A minibinder against a Nudix hydrolase domain, mutation by mutation

The target is a Nudix hydrolase domain-containing protein from Azospirillaceae; Nudix enzymes typically cleave nucleoside diphosphates linked to another group. The binding site combines strand segments around target residues S2 to L9 and V70 to V81 with a largely nonpolar helical surface that includes L106, V114 and L118. Acidic D4 and E7 also lie within it. All structures and outcomes here are computed, not measured, so whether any design really binds is unknown.

Target sequence: MSDDAIEVLLVTSRDTGRWIIPKGWLEKGTKPHDMAAREAFEEAGVVGKVQKEPIGSYIYTKRLSAKKSVECNVDVFLLKVDQDLKDWPEKDQRQKEWMSPSKAALQISESGLVGILLGLGLPTV

The binder is a 79-residue minibinder. Its first strand, roughly A23 to K32, pairs with the target's strands through backbone H-bonds, while its second and third helices cover the target's helical surface. Each round tests one or two mutations on the best design so far, which at first is the starting design.

Starting binder sequence: QNYANETSEQRRERNGGNVERYALANALSIRKAPGIVTREEKIAEVREVIRLAAANLRDEDDRAKLAAAERLLRRLEAQ

Here is the predicted structure of the unmutated complex.
Amino acid sequence: MSDDAIEVLLVTSRDTGRWIIPKGWLEKGTKPHDMAAREAFEEAGVVGKVQKEPIGSYIYTKRLSAKKSVECNVDVFLLKVDQDLKDWPEKDQRQKEWMSPSKAALQISESGLVGILLGLGLPTV
Amino acid sequence: QNYANETSEQRRERNGGNVERYALANALSIRKAPGIVTREEKIAEVREVIRLAAANLRDEDDRAKLAAAERLLRRLEAQ
């Protein structure tokens, strides 16, 4: 079992500047893991191999109006990065930073990601 | 929540109109870093996350982060 240290990539949101990971709505005709890879390129300027199955998921309720709320189910796909680009579509709108899993867990705006981030690199028992 | 088996019509019912469900995909991008993290070092890192989250509790997000880290620590120590 490998104990190699890893880093994760966070980016700032365009609206509030909070730390997130790339995220996109599912689209008809595009597989979920391909959407994840596309958003990683567009938002964070990384290219690599994305896992077809999610490594975890979380749910939160988003209020759309005073009378309407929706559940947002977020599947999280691991992307092993081959290239970290210096120019990318949203470079001028976002910052990006490689962090240890523990630093990322402290910085991430979505608490549903904390267990997933801290669990990276651990053996499944 | 296995969306890989979901038809386009089932996805639309989840994401559109008045279905009241949305589905998103996150990309958690990783790379190798220099060095090794032992189990003992990982436990220490998770304990530090707990300490820092507890020291900075100001809202529901901070409490949720603390709870998630505490759950992971219990799993690590049970192994």

Is the interaction with the target likely to be reinforced by A25G together with V49L?

Result: No, likely undermined, and the predicted loss is large. Binder A25, in the first strand, packs on the target's A36 and F77. G25 keeps the backbone H-bond with target G24 but loses that packing, as expected when a methyl group disappears. On the second helix, L49 still packs on the target's L106 and L118 but no longer on S102. The two effects can't be separated, and neither mutation is kept.

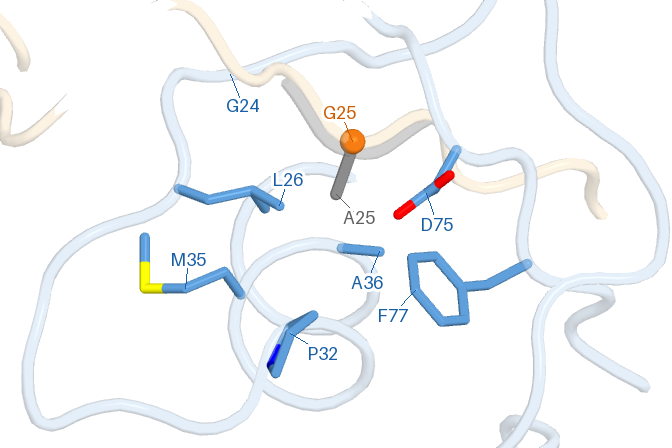
A25G in close-up, with the old side chain gray, the new one orange and target residues, including A36 and F77, blue. Throughout, dashed lines are the polar contacts of just the one model drawn; the text goes by what most predictions agree on, which may be fewer bonds.

Good or bad for binding: N18Q?

Result: Neither good nor bad, by prediction. Binder N18 sits in a loop and has no steady contact with the target, and Q18 has none either. Both side chains are polar and uncharged, so little change is to be expected. The best design so far keeps N18.

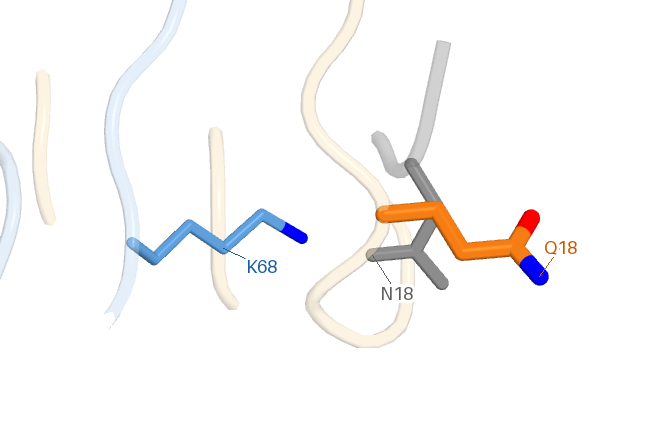
N18Q in close-up, with target residue K68.

Does the K65F variant enhance binding of the binder to the target?

Result: No, it is predicted to reduce binding by a wide margin. K65, on the binder's third helix, uses its side chain to H-bond to the backbone of target I108, and it also packs on I108, S111 and V114. F65 packs on A105, L106 and V114 instead. A likely reason for the loss is that phenylalanine's side chain cannot form H-bonds of this kind. K65 stays.

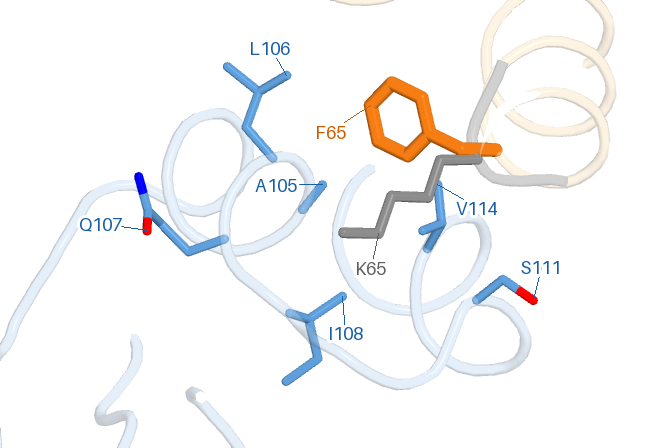
K65F in close-up, with target residues including L106, I108 and V114.

With G35I, is binding to the target tightened or loosened?

Result: Loosened, by the look of the prediction. G35 lies in the loop after the binder's first strand, where its backbone H-bonds with target A5. I35 loses that bond and packs on target D4, and neighboring A33 loses its own backbone H-bond with A5. Perhaps this tight spot has little room for a bulky side chain. G35 remains in the best design so far.

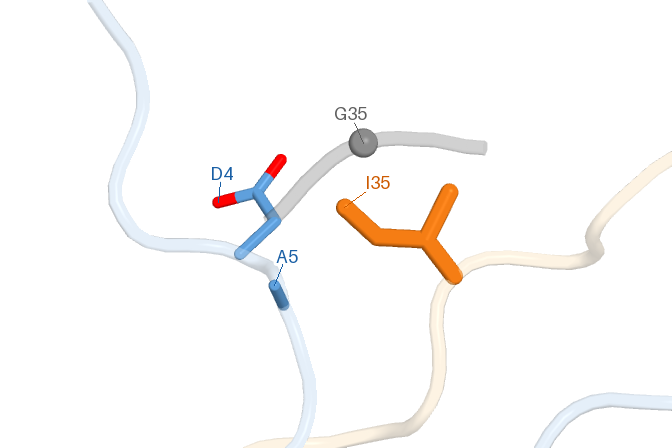
G35I in close-up, the old binder laid onto the new pose, with target residues D4 and A5.

Does K65E impair binding of this binder to the target?

Result: Yes, binding is predicted to be impaired. This round returns to the third helix and reverses the charge at position 65. E65 keeps its packing on target V114 but loses the H-bond to the backbone of I108 and the packing on I108 and S111. Nearby binder A68 also loses its contact with V114. The lost polar contact probably matters, as it may with phenylalanine here. K65 is retained.

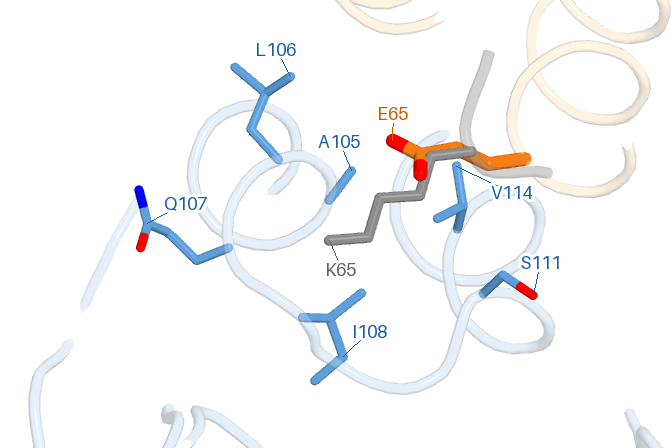
K65E in close-up, with target residues including I108, S111 and V114.

True or false: R11Y plus N26L would boost the binder's affinity for the target.

Result: False; predicted affinity goes down, and steeply. Before the change, R11 on the first helix packs on target L26. N26, in the first strand, H-bonds through its side chain to the backbone of target P22, H-bonds to Y58, and pairs through its own backbone with D75 and F77. The mutated binder cannot be placed reliably on the target, so its new contacts can't be read. Leucine's inability to replace the side-chain H-bonds may contribute, but R11Y changes at the same time. Both mutations are dropped.

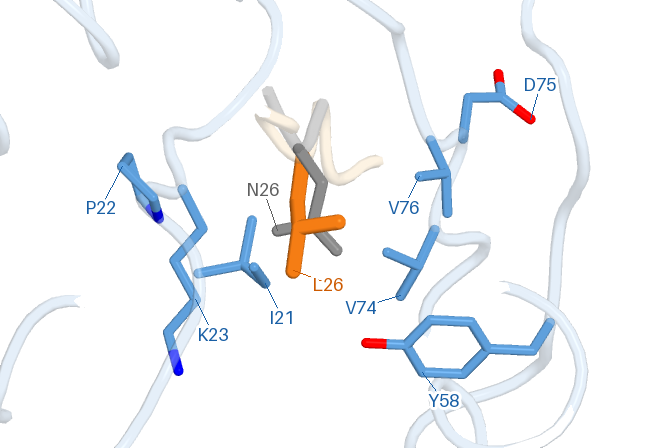
N26L in close-up, with target residues including P22, Y58 and D75.

Is the interaction with the target likely to be reinforced by Q1E and I36M?

Result: No, it is likely left as is, according to the prediction. Q1, at the binder's start, has no steady target contact before or after the change. I36, in the second strand, packs on target D3, and M36 extends that packing to S2 and D4. Both side chains are nonpolar, and the added contact brings no clear predicted gain. Neither mutation is carried forward.

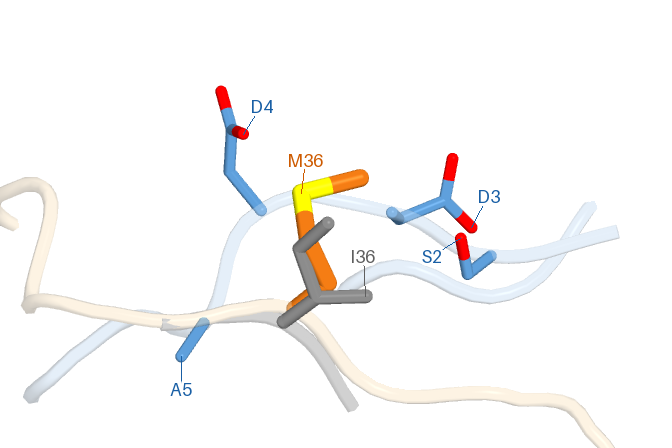
I36M in close-up, with target residues S2, D3, D4 and A5.

Good or bad for binding: L52W?

Result: Bad, in the model's view. L52 sits on the second helix and packs on target L106, and W52 packs on the same residue. Elsewhere, binder K65 loses its packing on I108 while E45 gains packing on S102. These contacts don't clearly explain the drop; tryptophan's greater size may simply suit the spot less well. L52 stays.

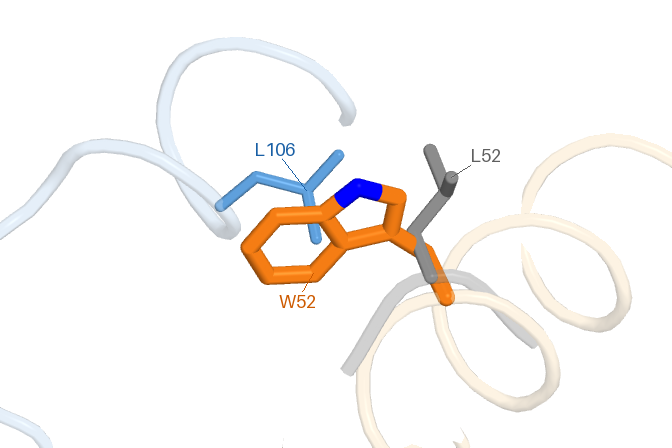
L52W in close-up, with target residue L106.

Does the variant with Q1K and A68L enhance binding of the binder to the target?

Result: No, it is predicted to reduce binding, and by a lot. K1, like Q1, touches nothing steadily. A68, on the third helix, packs on target V114, and so does L68. The listed contacts therefore don't account for the fall, though the larger side chain at position 68 may fit poorly. The best design so far is unchanged.

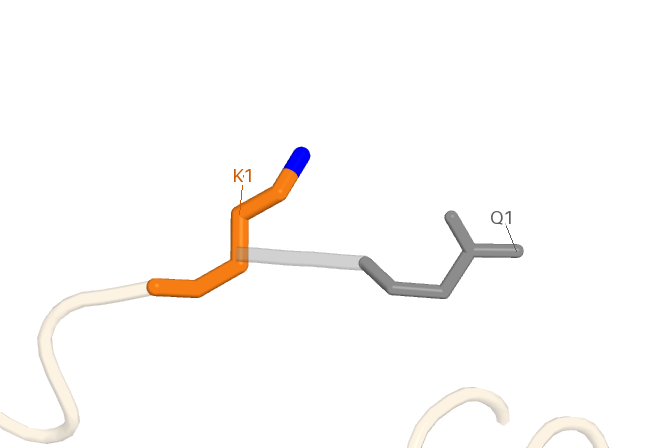
Q1K in close-up, the old binder laid onto the new pose, with no target residue close enough to be drawn.

With R21Y and L72E, is binding to the target tightened or loosened?

Result: Tightened, by the look of the prediction. R21, in the loop before the first strand, makes only marginal contact with target E71, and Y21 makes similarly slight contact with W25. L72, on the third helix, packs on target L118, as does E72. Binder V46 gains packing on L118, while K65 loses packing on I108. The contacts don't explain the gain or show which mutation earns it. Both are carried forward.

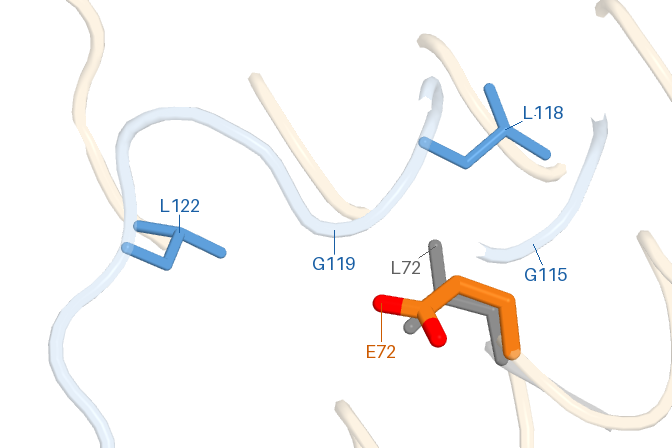
L72E in close-up, with target residues G115, L118, G119 and L122.

Does K32R impair binding of this binder to the target?

Result: No; binding is left intact in the prediction. K32, at the end of the first strand, forms a salt bridge with target D4, and R32 forms it too. Both side chains are positively charged, which probably explains why the exchange matters so little. The best design so far keeps K32.

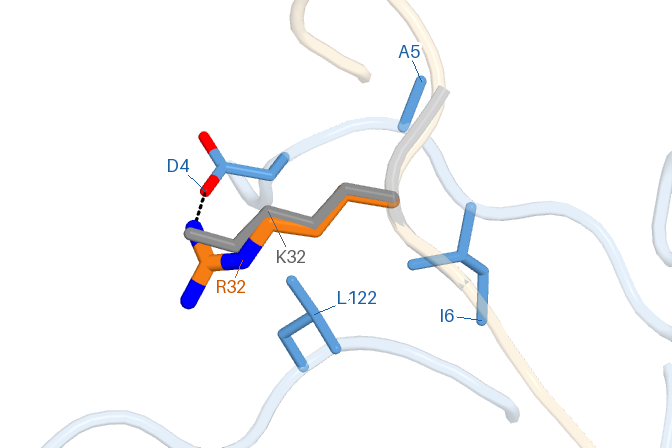
K32R in close-up, with target residues D4, A5, I6 and L122.

True or false: A53L would boost the binder's affinity for the target.

Result: True, predicted affinity goes up. A53, on the second helix, scarcely reaches target L106, whereas L53 packs on it. Binder K65 also gains side-chain H-bonds to the backbone of A105 and L106, although Y22 loses its packing on W25. The larger nonpolar side chain likely helps by covering more of a nonpolar neighbor. A53L joins R21Y and L72E in the best design so far.

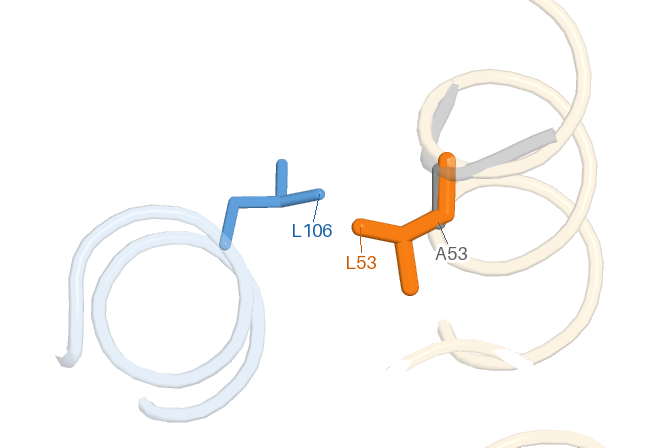
A53L in close-up, with target residue L106.

Is the interaction with the target likely to be reinforced by E6D?

Result: No, likely left as is, the prediction suggests. E6 lies in the loop near the binder's start and has no steady contact with the target; nor does D6. The charge is the same and only the length differs, so a neutral outcome is unsurprising. E6 stays.

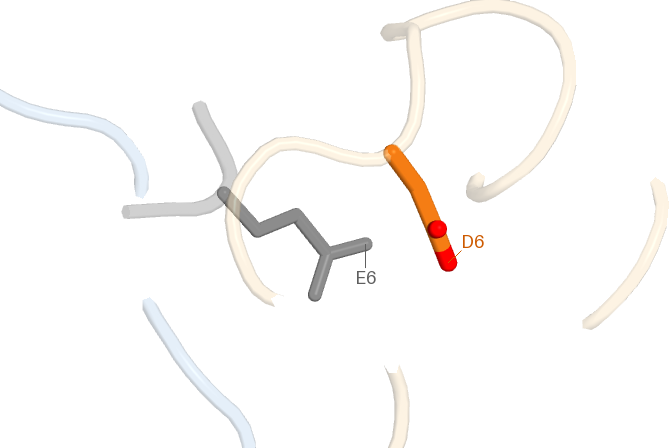
E6D in close-up, the old binder laid onto the new pose, with no target residue close enough to be drawn.

Good or bad for binding: G35M with R39K?

Result: Bad, and the predicted drop is large. M35 keeps the loop's backbone H-bond with target A5, so losing that bond cannot be the cause here. At the start of the second helix, R39's backbone H-bonds with target M1, and K39 retains only a marginal contact. A side chain at position 35 may again be unwelcome, but the two mutations can't be told apart. Neither is kept.

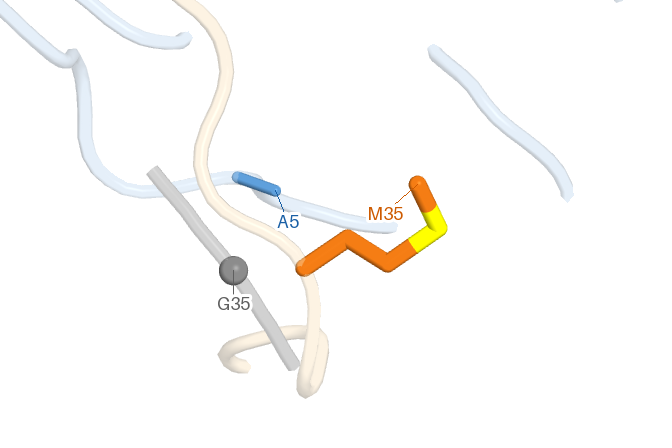
G35M in close-up, with target residue A5.

Does the V49F variant enhance binding of the binder to the target?

Result: No, it is predicted to reduce binding. V49, on the second helix, packs on target S102, L106 and L118. F49 gives up S102 but reaches A105 and V114, while binder L52 and L53 both lose their packing on L106. The bulky aromatic ring probably gains its contacts at its neighbors' expense. V49 remains.

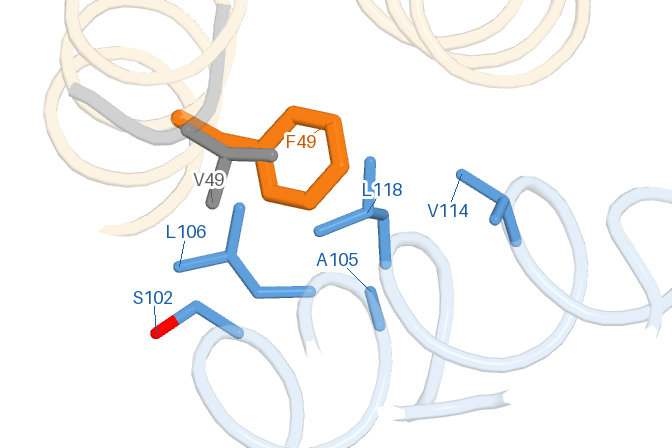
V49F in close-up, with target residues S102, A105, L106, V114 and L118.

With T38V and V49I, is binding to the target tightened or loosened?

Result: Loosened, by the look of the prediction. T38, in the second strand, only grazes target M1 and S2, and V38 has no steady contact. I49 keeps packing on S102 and L106 but loses L118. Nearby, R39 loses its backbone H-bond with M1, and V37 loses its packing on A5. Which mutation is responsible remains open, and both are discarded.

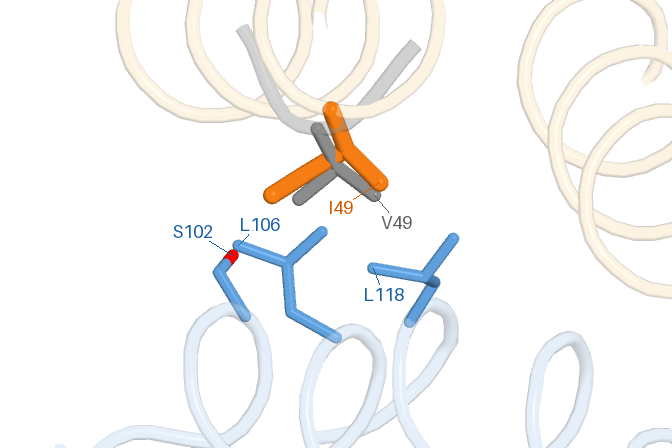
V49I in close-up, with target residues S102, L106 and L118.

The overall best is therefore the starting design with R21Y, A53L and L72E. It is predicted to be far better than the start, with a confidently modelled interface.

Final binder sequence: QNYANETSEQRRERNGGNVEYYALANALSIRKAPGIVTREEKIAEVREVIRLLAANLRDEDDRAKLAAAERELRRLEAQ

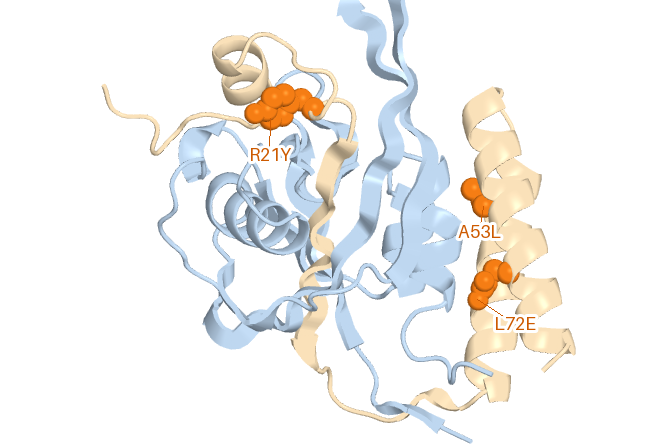
The whole final complex, with the target pale blue, the binder pale orange and the side chains that differ from the start shown as orange spheres.

What does this target want from a binder? The predictions favor a first strand that pairs by backbone with the target's strands, with N26 offering polar side-chain contacts to P22 and Y58. Its replacement by leucine fails, though only alongside R11Y. Small A25 fits against A36 and F77, but the case against glycine there is tied to V49L. At position 32, a positive charge facing D4 suffices, whether from lysine or arginine.

On the helices, the predictions favor nonpolar side chains of the right size against L106 and L118: leucine at 52 and 53, and valine at 49. Every larger replacement tried at 49 does worse, though only phenylalanine is tested alone. Position 65 calls for lysine, since both phenylalanine and glutamate lose its H-bond to the backbone of I108. Position 72 tolerates glutamate, at least together with R21Y.

What to avoid is bulk where space seems short: at G35, at L52, and perhaps at A68, where the evidence is shared with Q1K. Mutations at positions without steady target contact, such as 18 and 6, are predicted to change little.